A phenylalanine on a helix, beside a set of strands carrying both nonpolar and polar side chains, marks the binding site on a ferrous iron transporter FeoA-like domain-containing protein from Bacillota. The binder is a 120-residue nanobody.

Target sequence: MFLTKAKVGQTVNIVKIEGKEKNQKFLFSLGCFEGESITLISILGGNYIVNIKDGRYAIDESLARSIVIQV

Starting nanobody: QVQLVESGGGLVQAGGSLRLSCAASGSDGTLLLMGWYRQAPGKQRELVAAILSLDYPNYGDFVKGRFTISRGNAKNTVYLQMNSLSVEDTAVYYCAAAFEDPGGRLTIYWGQGTQVTVSS

Modelled complex:
């Protein structure tokens, strides 16, 4: 399932990154890789605030739909 | 205490332009998101434009290239250039900012809102 379906406050594992090449490259630059943990911190009108490794980031819904997670 | 100060709203004829501004003060945290949301009477608050991580801009679908969000030279300041306005753009426009404090707590701040009225 996609990160957009995670519960706010939930930490999940990334199964894969998919979607458009530009989205994948952007997410890889933030450290989003298969096997990494990601936490959904908050959602604000289609913007997703996440924690990846040692950083917090705001990404849009298109990027969030490119992150395949396992709960 | 973070405070958001909005300005630039008002009355404009259809097809016209307005520029909104918002400045955040009083923060010692890290800015994660700053932008604009709007609410028309009887509708839900919706994204207009926001600057996200790494200066990535996100626009609401209804914007369709008419609006541009930008950062100002002053710290934690954003502008929204609104062109080709129509009566459907009439709403209260709220500045919003998300800050992470040094302890890692996320807080979302809202401005008081500025009215934009587009007359036909």
């Amino acid at each position: 399932m996609f990160l957009t379906k995670a519960k706010v406050g939930q930490t999940v594992n990334i199964v894969k990154i998919e979607g458009k090449e530009k989205n994948q490259k952007f997410l890889f630059s933030l450290g989003c890789f298969e096997g990494e943990s990601i936490t959904l911190i908050s959602i604000l009108g289609g913007n997703y605030i996440v924690n990846i490794k040692d950083g917090r980031y705001a990404i849009d819904e298109s990027l969030a739909r490119s992150i395949v997670i396992q709960v | 205490q973070v405070q958001l100060v909005e300005s630039g709203g008002g009355l404009v004829q259809a097809g016209g332009s307005l520029r909104l501004s918002c400045a955040a003060s009083g923060s010692d945290g890290t800015l994660l998101l700053m932008g604009w949301y709007r609410q028309a009477p009887g509708k839900q608050r919706e994204l207009v434009a926001a600057i996200l991580s790494l200066d990535y801009p996100n626009y609401g679908d209804f914007v369709k290239g008419r609006f541009t969000i930008s950062r100002g030279n002053a710290k934690n300041t954003v502008y929204l250039q609104m062109n080709s306005l129509s009566v459907e753009d009439t709403a209260v426009y709220y500045c919003a900012a998300a800050f992470e404090d040094p302890g890692g707590r996320l807080t979302i701040y809202w401005g008081q809102g500025t009215q934009v009225t587009v007359s036909s």

All structures and binding effects here are computed estimates that only experiment could confirm. Residues are numbered sequentially along each chain, without an antibody numbering scheme. Each variant is made from and compared with the parent, the best design so far.

N58K replaces a CDR2 asparagine that hydrogen-bonds to target Asn47 and rests against target Asp60. Predicted binding moves downward. The variant cannot be placed reliably on the target, but lysine may be too long to keep the hydrogen bond.

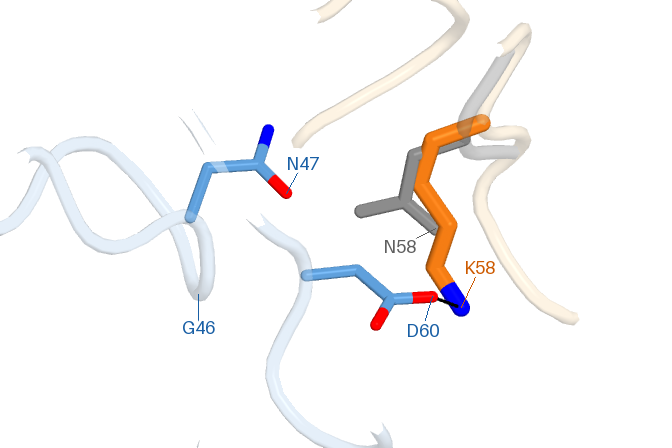
N58K, with the old side chain gray, the new one orange, and target Gly46, Asn47 and Asp60 blue. Throughout, dashed lines are the polar contacts of just the one model drawn; the text goes by what most predictions agree on, which may be fewer bonds.

S53L alters a CDR2 serine that lies against target Tyr57 and hydrogen-bonds to the backbone of target Ala58 through both its backbone and its hydroxyl. The mutation is predicted to make the nanobody stick less tightly. No dependable structure emerges, though losing the hydroxyl plausibly loosens the pairing with the target strand.

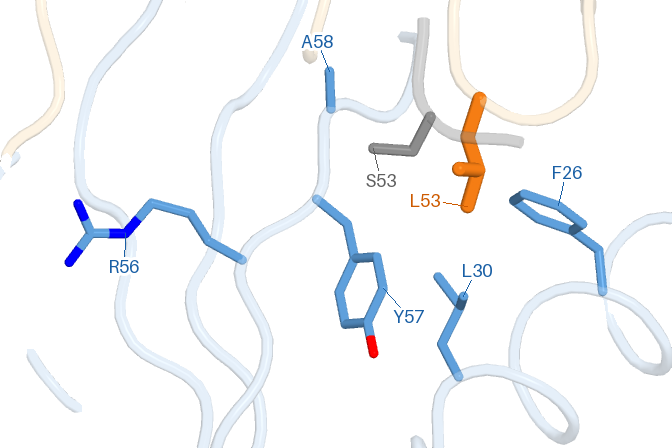
S53L beside target Phe26, Leu30, Tyr57 and Ala58.

Y56R+N58S changes two CDR2 residues. Tyr56 touches target Phe26, Asp60 and Leu63 and hydrogen-bonds to that aspartate, while Asn58 meets target Asn47 and Asp60. In the model, this variant binds more tightly, and it becomes the parent. Binder Arg56 keeps only the contact with target Phe26, and Ser58 still bonds to target Asn47. In the framework, Leu47 gains target Gly45 and Tyr37 loses its bond to target Asn47. These contacts do not explain the gain, and neither mutation can be credited alone.

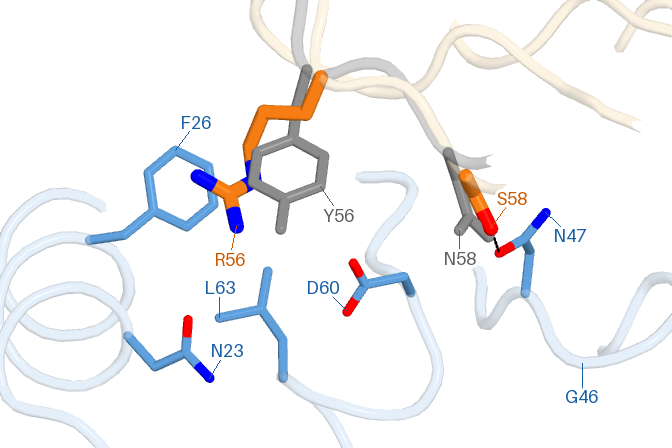
Y56R+N58S with target Phe26, Asn47, Asp60 and Leu63.

L54F enlarges a CDR2 leucine that touches only target Phe26. The variant is expected to bind more strongly and is carried forward. Phe54 reaches target Leu30 and Tyr57 as well as Phe26, so its ring probably covers more of the nonpolar surface between helix and strand.

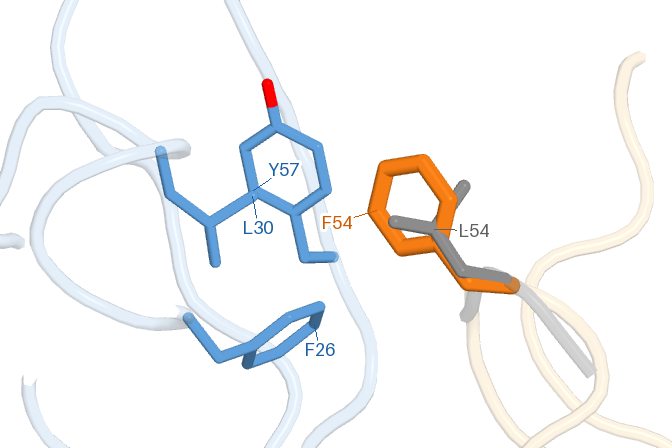
L54F with target Phe26, Leu30 and Tyr57.

L52R puts a charge in place of the CDR2 leucine that nestles against target Asn47, Ala58, Ile59 and Asp60. Modelled binding falls sharply. The bound arrangement is uncertain, but burying a long, charged side chain here is likely to be costly.

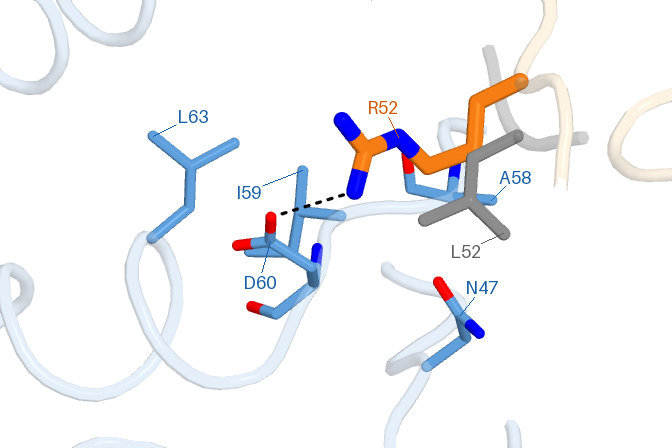
L52R among target Asn47, Ala58, Ile59 and Asp60.

L52F exchanges the same closely surrounded leucine for an aromatic residue. The nanobody is predicted to stick far less tightly, again with no trustworthy structure. Together with the arginine result, this suggests that the position needs the size and shape of leucine, beyond nonpolar character alone.

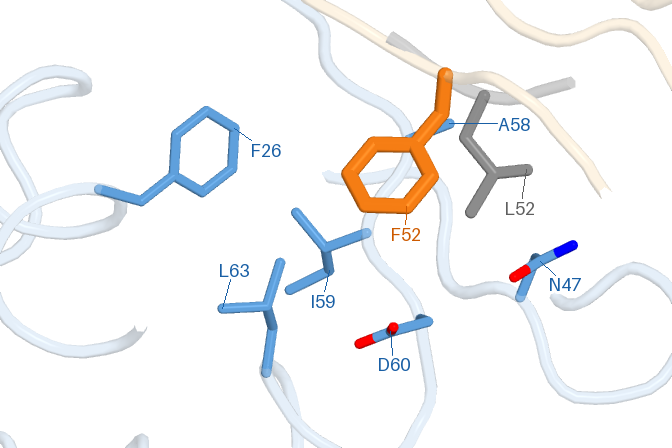
L52F among target Phe26, Asn47, Ala58, Ile59 and Asp60.

S58R replaces the parent's serine, a hydrogen-bond partner of target Asn47. By calculation, this variant binds much less tightly, and its position on the target is unresolved. As with lysine, a long cationic side chain appears to fit poorly, even with target Asp60 nearby.

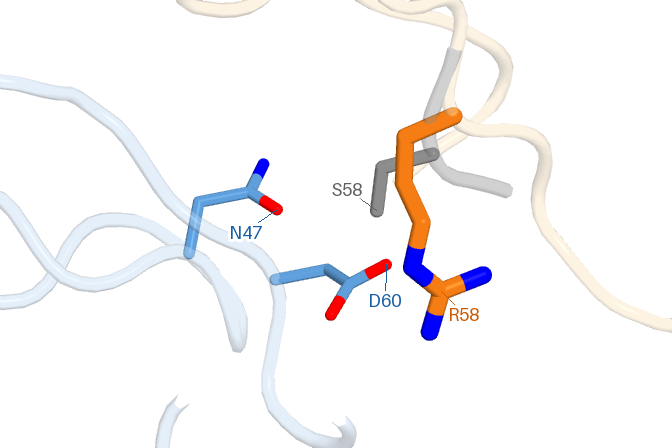
S58R near target Asn47 and Asp60.

F54L+R56K changes binder Phe54, which spans target Phe26, Leu30 and Tyr57, and binder Arg56, which leans on Phe26. It seems from the model that the variant binds far less strongly. Both new residues touch only target Phe26. Undoing the favorable L54F probably accounts for part of the loss, but this pair does not isolate the effect of lysine.

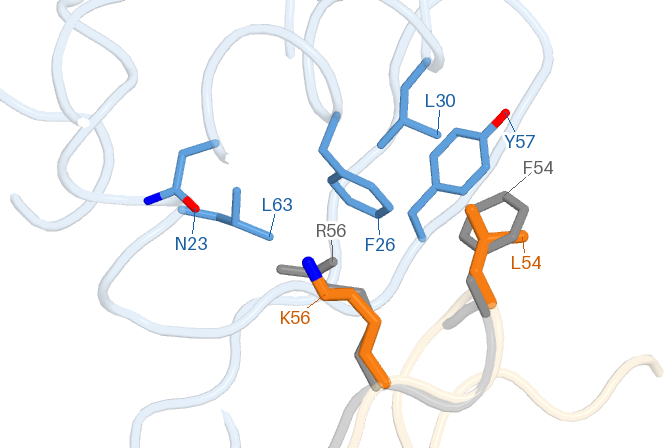
F54L+R56K with target Phe26, Leu30, Tyr57 and Leu63.

G104Q adds a side chain to a CDR3 glycine whose backbone hydrogen-bonds to target Arg56. Predicted binding moves neither up nor down to any clear degree, and the parent is kept. Gln104 only grazes that arginine, which suggests that the backbone bond contributes little.

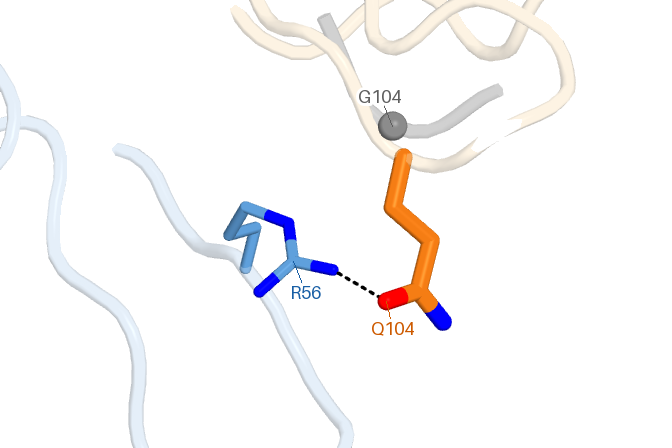
G104Q beside target Arg56.

A50N alters a CDR2 alanine in slight contact with target Asn47. The mutation is computed to make the nanobody hold on much less tightly. No reliable complex is available to inspect, but there may be too little room for a larger, polar residue.

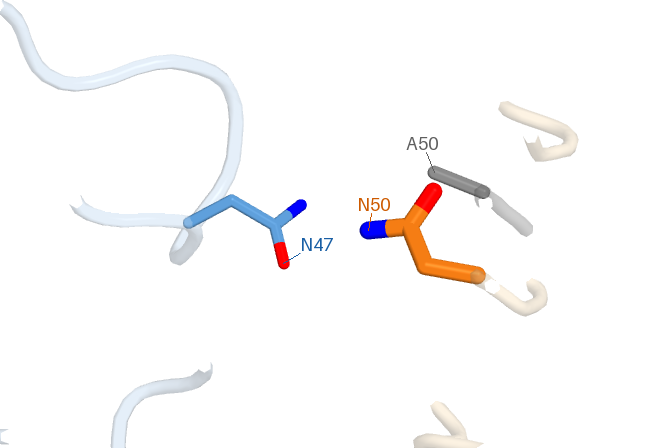
A50N beside target Asn47.

R56K, now made alone, replaces the binder arginine that rests on target Phe26. The variant is predicted to bind less tightly than the parent. Lys56 merely brushes target Phe26 and Leu63. Since the charge is unchanged, the flat guanidinium group of arginine probably suits the aromatic ring better than the amine of lysine.

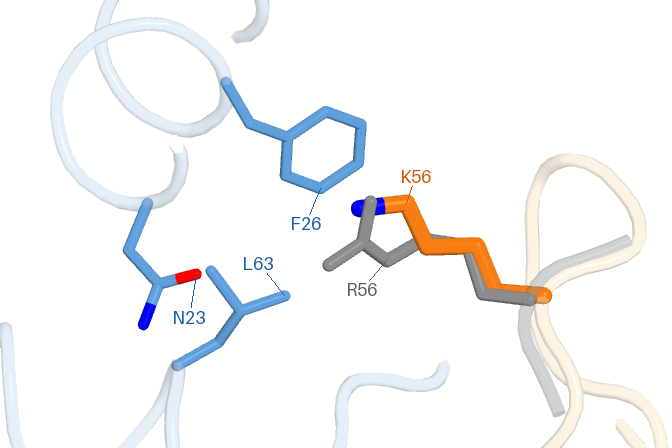
Binder mutation R56K with target Asn23, Phe26 and Leu63.

S53G+R105T removes the serine side chain that meets target Tyr57 and Ala58, and replaces a CDR3 arginine that scarcely reaches target Arg56. The variant is expected to bind less strongly. Gly53 keeps only a faint contact with target Ala58, Thr105 has no stable partner, and binder Leu33 gains contact with target Asn47. The lost hydrogen bonds to the strand are a plausible cause, although the two mutations are not separated.

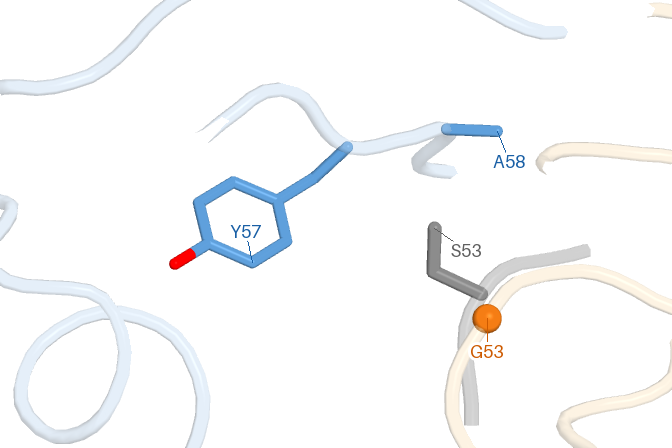
The S53G mutation with target Tyr57 and Ala58.

S53K+F54W enlarges both the serine bonded to target Ala58 and the phenylalanine lying against target Phe26, Leu30 and Tyr57. Computed binding drops steeply, and the model settles on no clear complex. Loss of the hydroxyl, crowding by tryptophan, or both could be responsible.

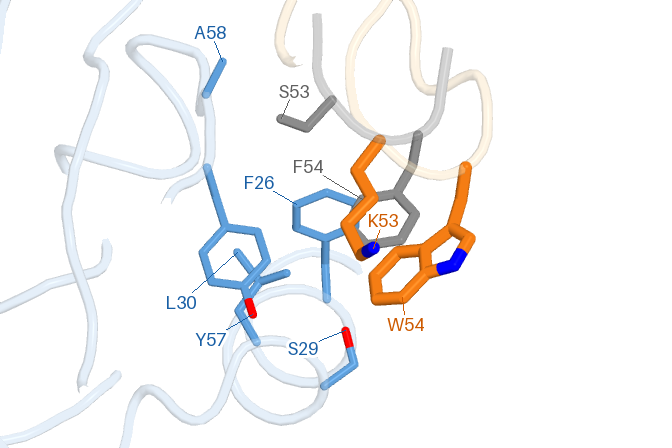
S53K+F54W with target Phe26, Leu30, Tyr57 and Ala58.

R105E+L106V changes neighbors in CDR3, where Arg105 lightly touches target Arg56 and Leu106 sits on target Ile41 and Ile49. The pair is predicted to make the nanobody stick far more tightly, and this variant becomes the parent. Val106 keeps both isoleucines and adds target Arg56, while binder Gly104 loses its backbone bond to that arginine. Glu105 makes no persistent contact. Reversing the charge may relieve repulsion near the target arginine, and valine may fit more snugly, but their shares are unknown.

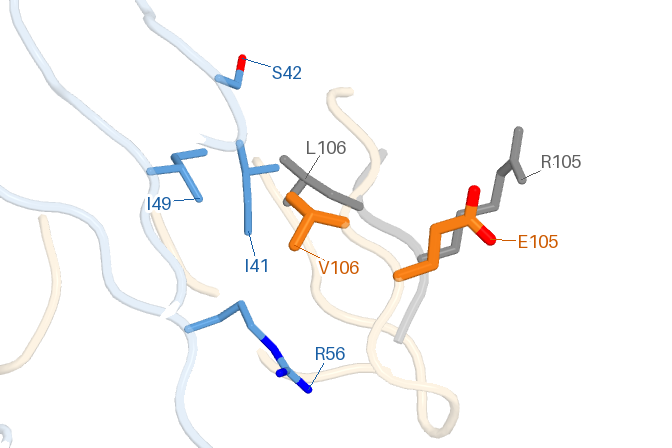
R105E+L106V with target Ile41, Ser42, Ile49 and Arg56.

S58D puts an acid in place of the serine bonded to target Asn47. In the model, the variant binds more tightly and takes over as parent. Asp58 keeps that bond and lies against target Asp60 despite their like charges. Binder Leu33 and Leu47 gain contact with target Asn47, with Leu47 leaving target Gly45, and binder Tyr37 shifts its hydrogen bond from the backbone of target Leu44 to Asn47. Closer organization around this asparagine may outweigh the repulsion.

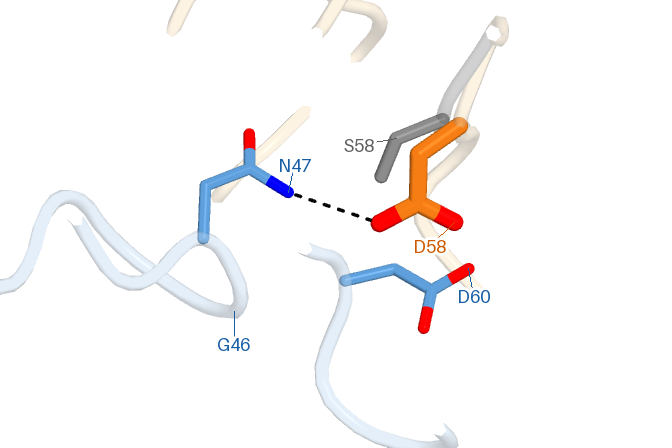
S58D with target Gly46, Asn47 and Asp60.

S53Y places a ring where the serine touches target Tyr57 and bonds to target Ala58. The prediction is that this variant binds less strongly. Tyr53 retains the backbone pairing and reaches target Phe26, Leu30 and Tyr57, but the side-chain hydrogen bond is gone, and binder Phe54 loses Leu30 and Tyr57. The two rings apparently compete for one surface.

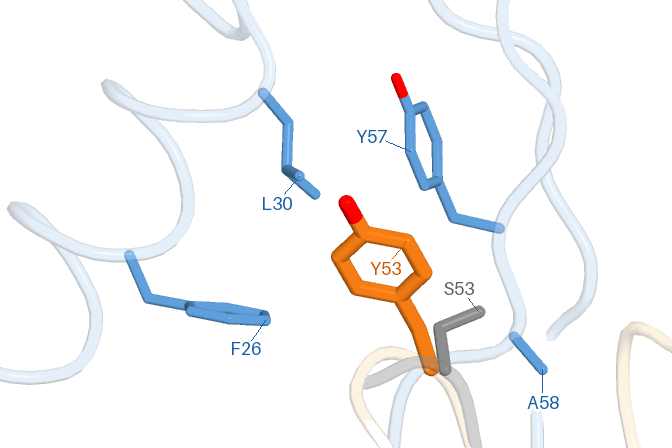
S53Y with target Phe26, Leu30, Tyr57 and Ala58.

D58T+A96M replaces the aspartate that meets target Asn47 and Asp60, along with a CDR3 alanine just within reach of target Leu44. Modelled binding moves far downward. Thr58 loses the hydrogen bond and only skims its former partners. Met96 presses on target Leu44, whose backbone again bonds to binder Tyr37. Meanwhile binder Leu47, Val106 and Trp110 lose target Asn47, Arg56 and Leu44, respectively. Either a weakened polar network or displacement by methionine could underlie the loss.

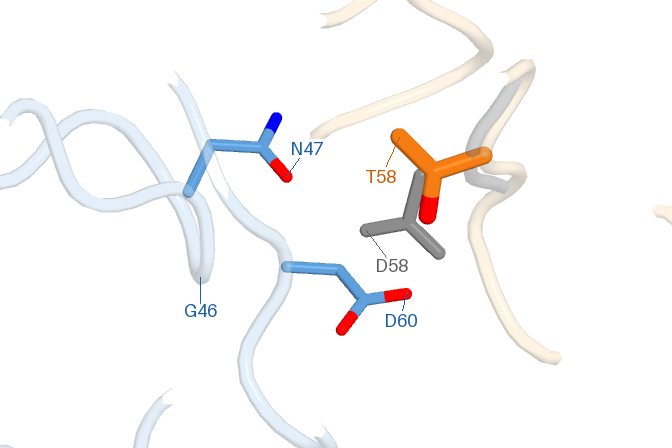
The D58T mutation with target Gly46, Asn47 and Asp60.

The best design overall is the S58D variant, which differs from the start by L54F+Y56R+N58D+R105E+L106V. Its interface is modelled with confidence, and it is predicted to bind far more tightly than the starting nanobody.

Final sequence: QVQLVESGGGLVQAGGSLRLSCAASGSDGTLLLMGWYRQAPGKQRELVAAILSFDRPDYGDFVKGRFTISRGNAKNTVYLQMNSLSVEDTAVYYCAAAFEDPGGEVTIYWGQGTQVTVSS

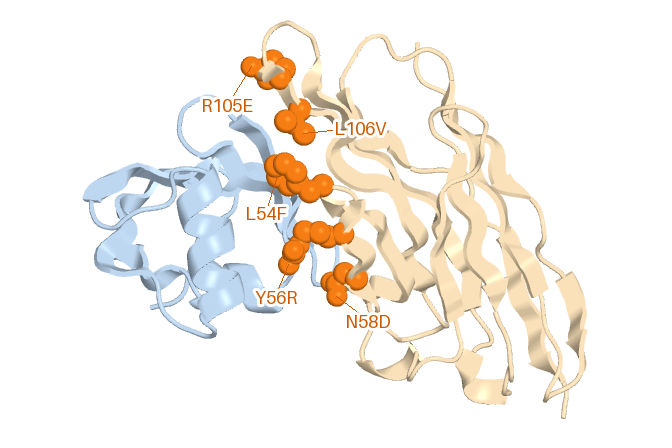
The final complex, with the target pale blue, the binder pale orange, and side chains that differ from the start as orange spheres.

Against this target, the predictions favor a CDR2 that fits closely along the strand bearing target Ala58. That means a small alanine at binder position 50, leucine at 52, and serine at 53 to bond with the target backbone. Around target Phe26, they prefer phenylalanine to leucine at binder position 54, and arginine to lysine at 56. Binder position 58 does best with a short side chain that hydrogen-bonds to target Asn47, with aspartate ahead of serine.

In CDR3, the favored design has Glu100 in a salt bridge with target Arg56, and Glu105 together with Val106, the valine covering target Ile41 and Ile49. Binder Tyr37, Ile108 and Trp110 surround target Leu44, and CDR1 Leu32 and Leu33 add further packing, although these residues and Glu100 are never varied. The predictions disfavor long cationic residues at binder position 58, added bulk at 50 or 52, and replacement of Ser53, even by a ring that touches more of the target.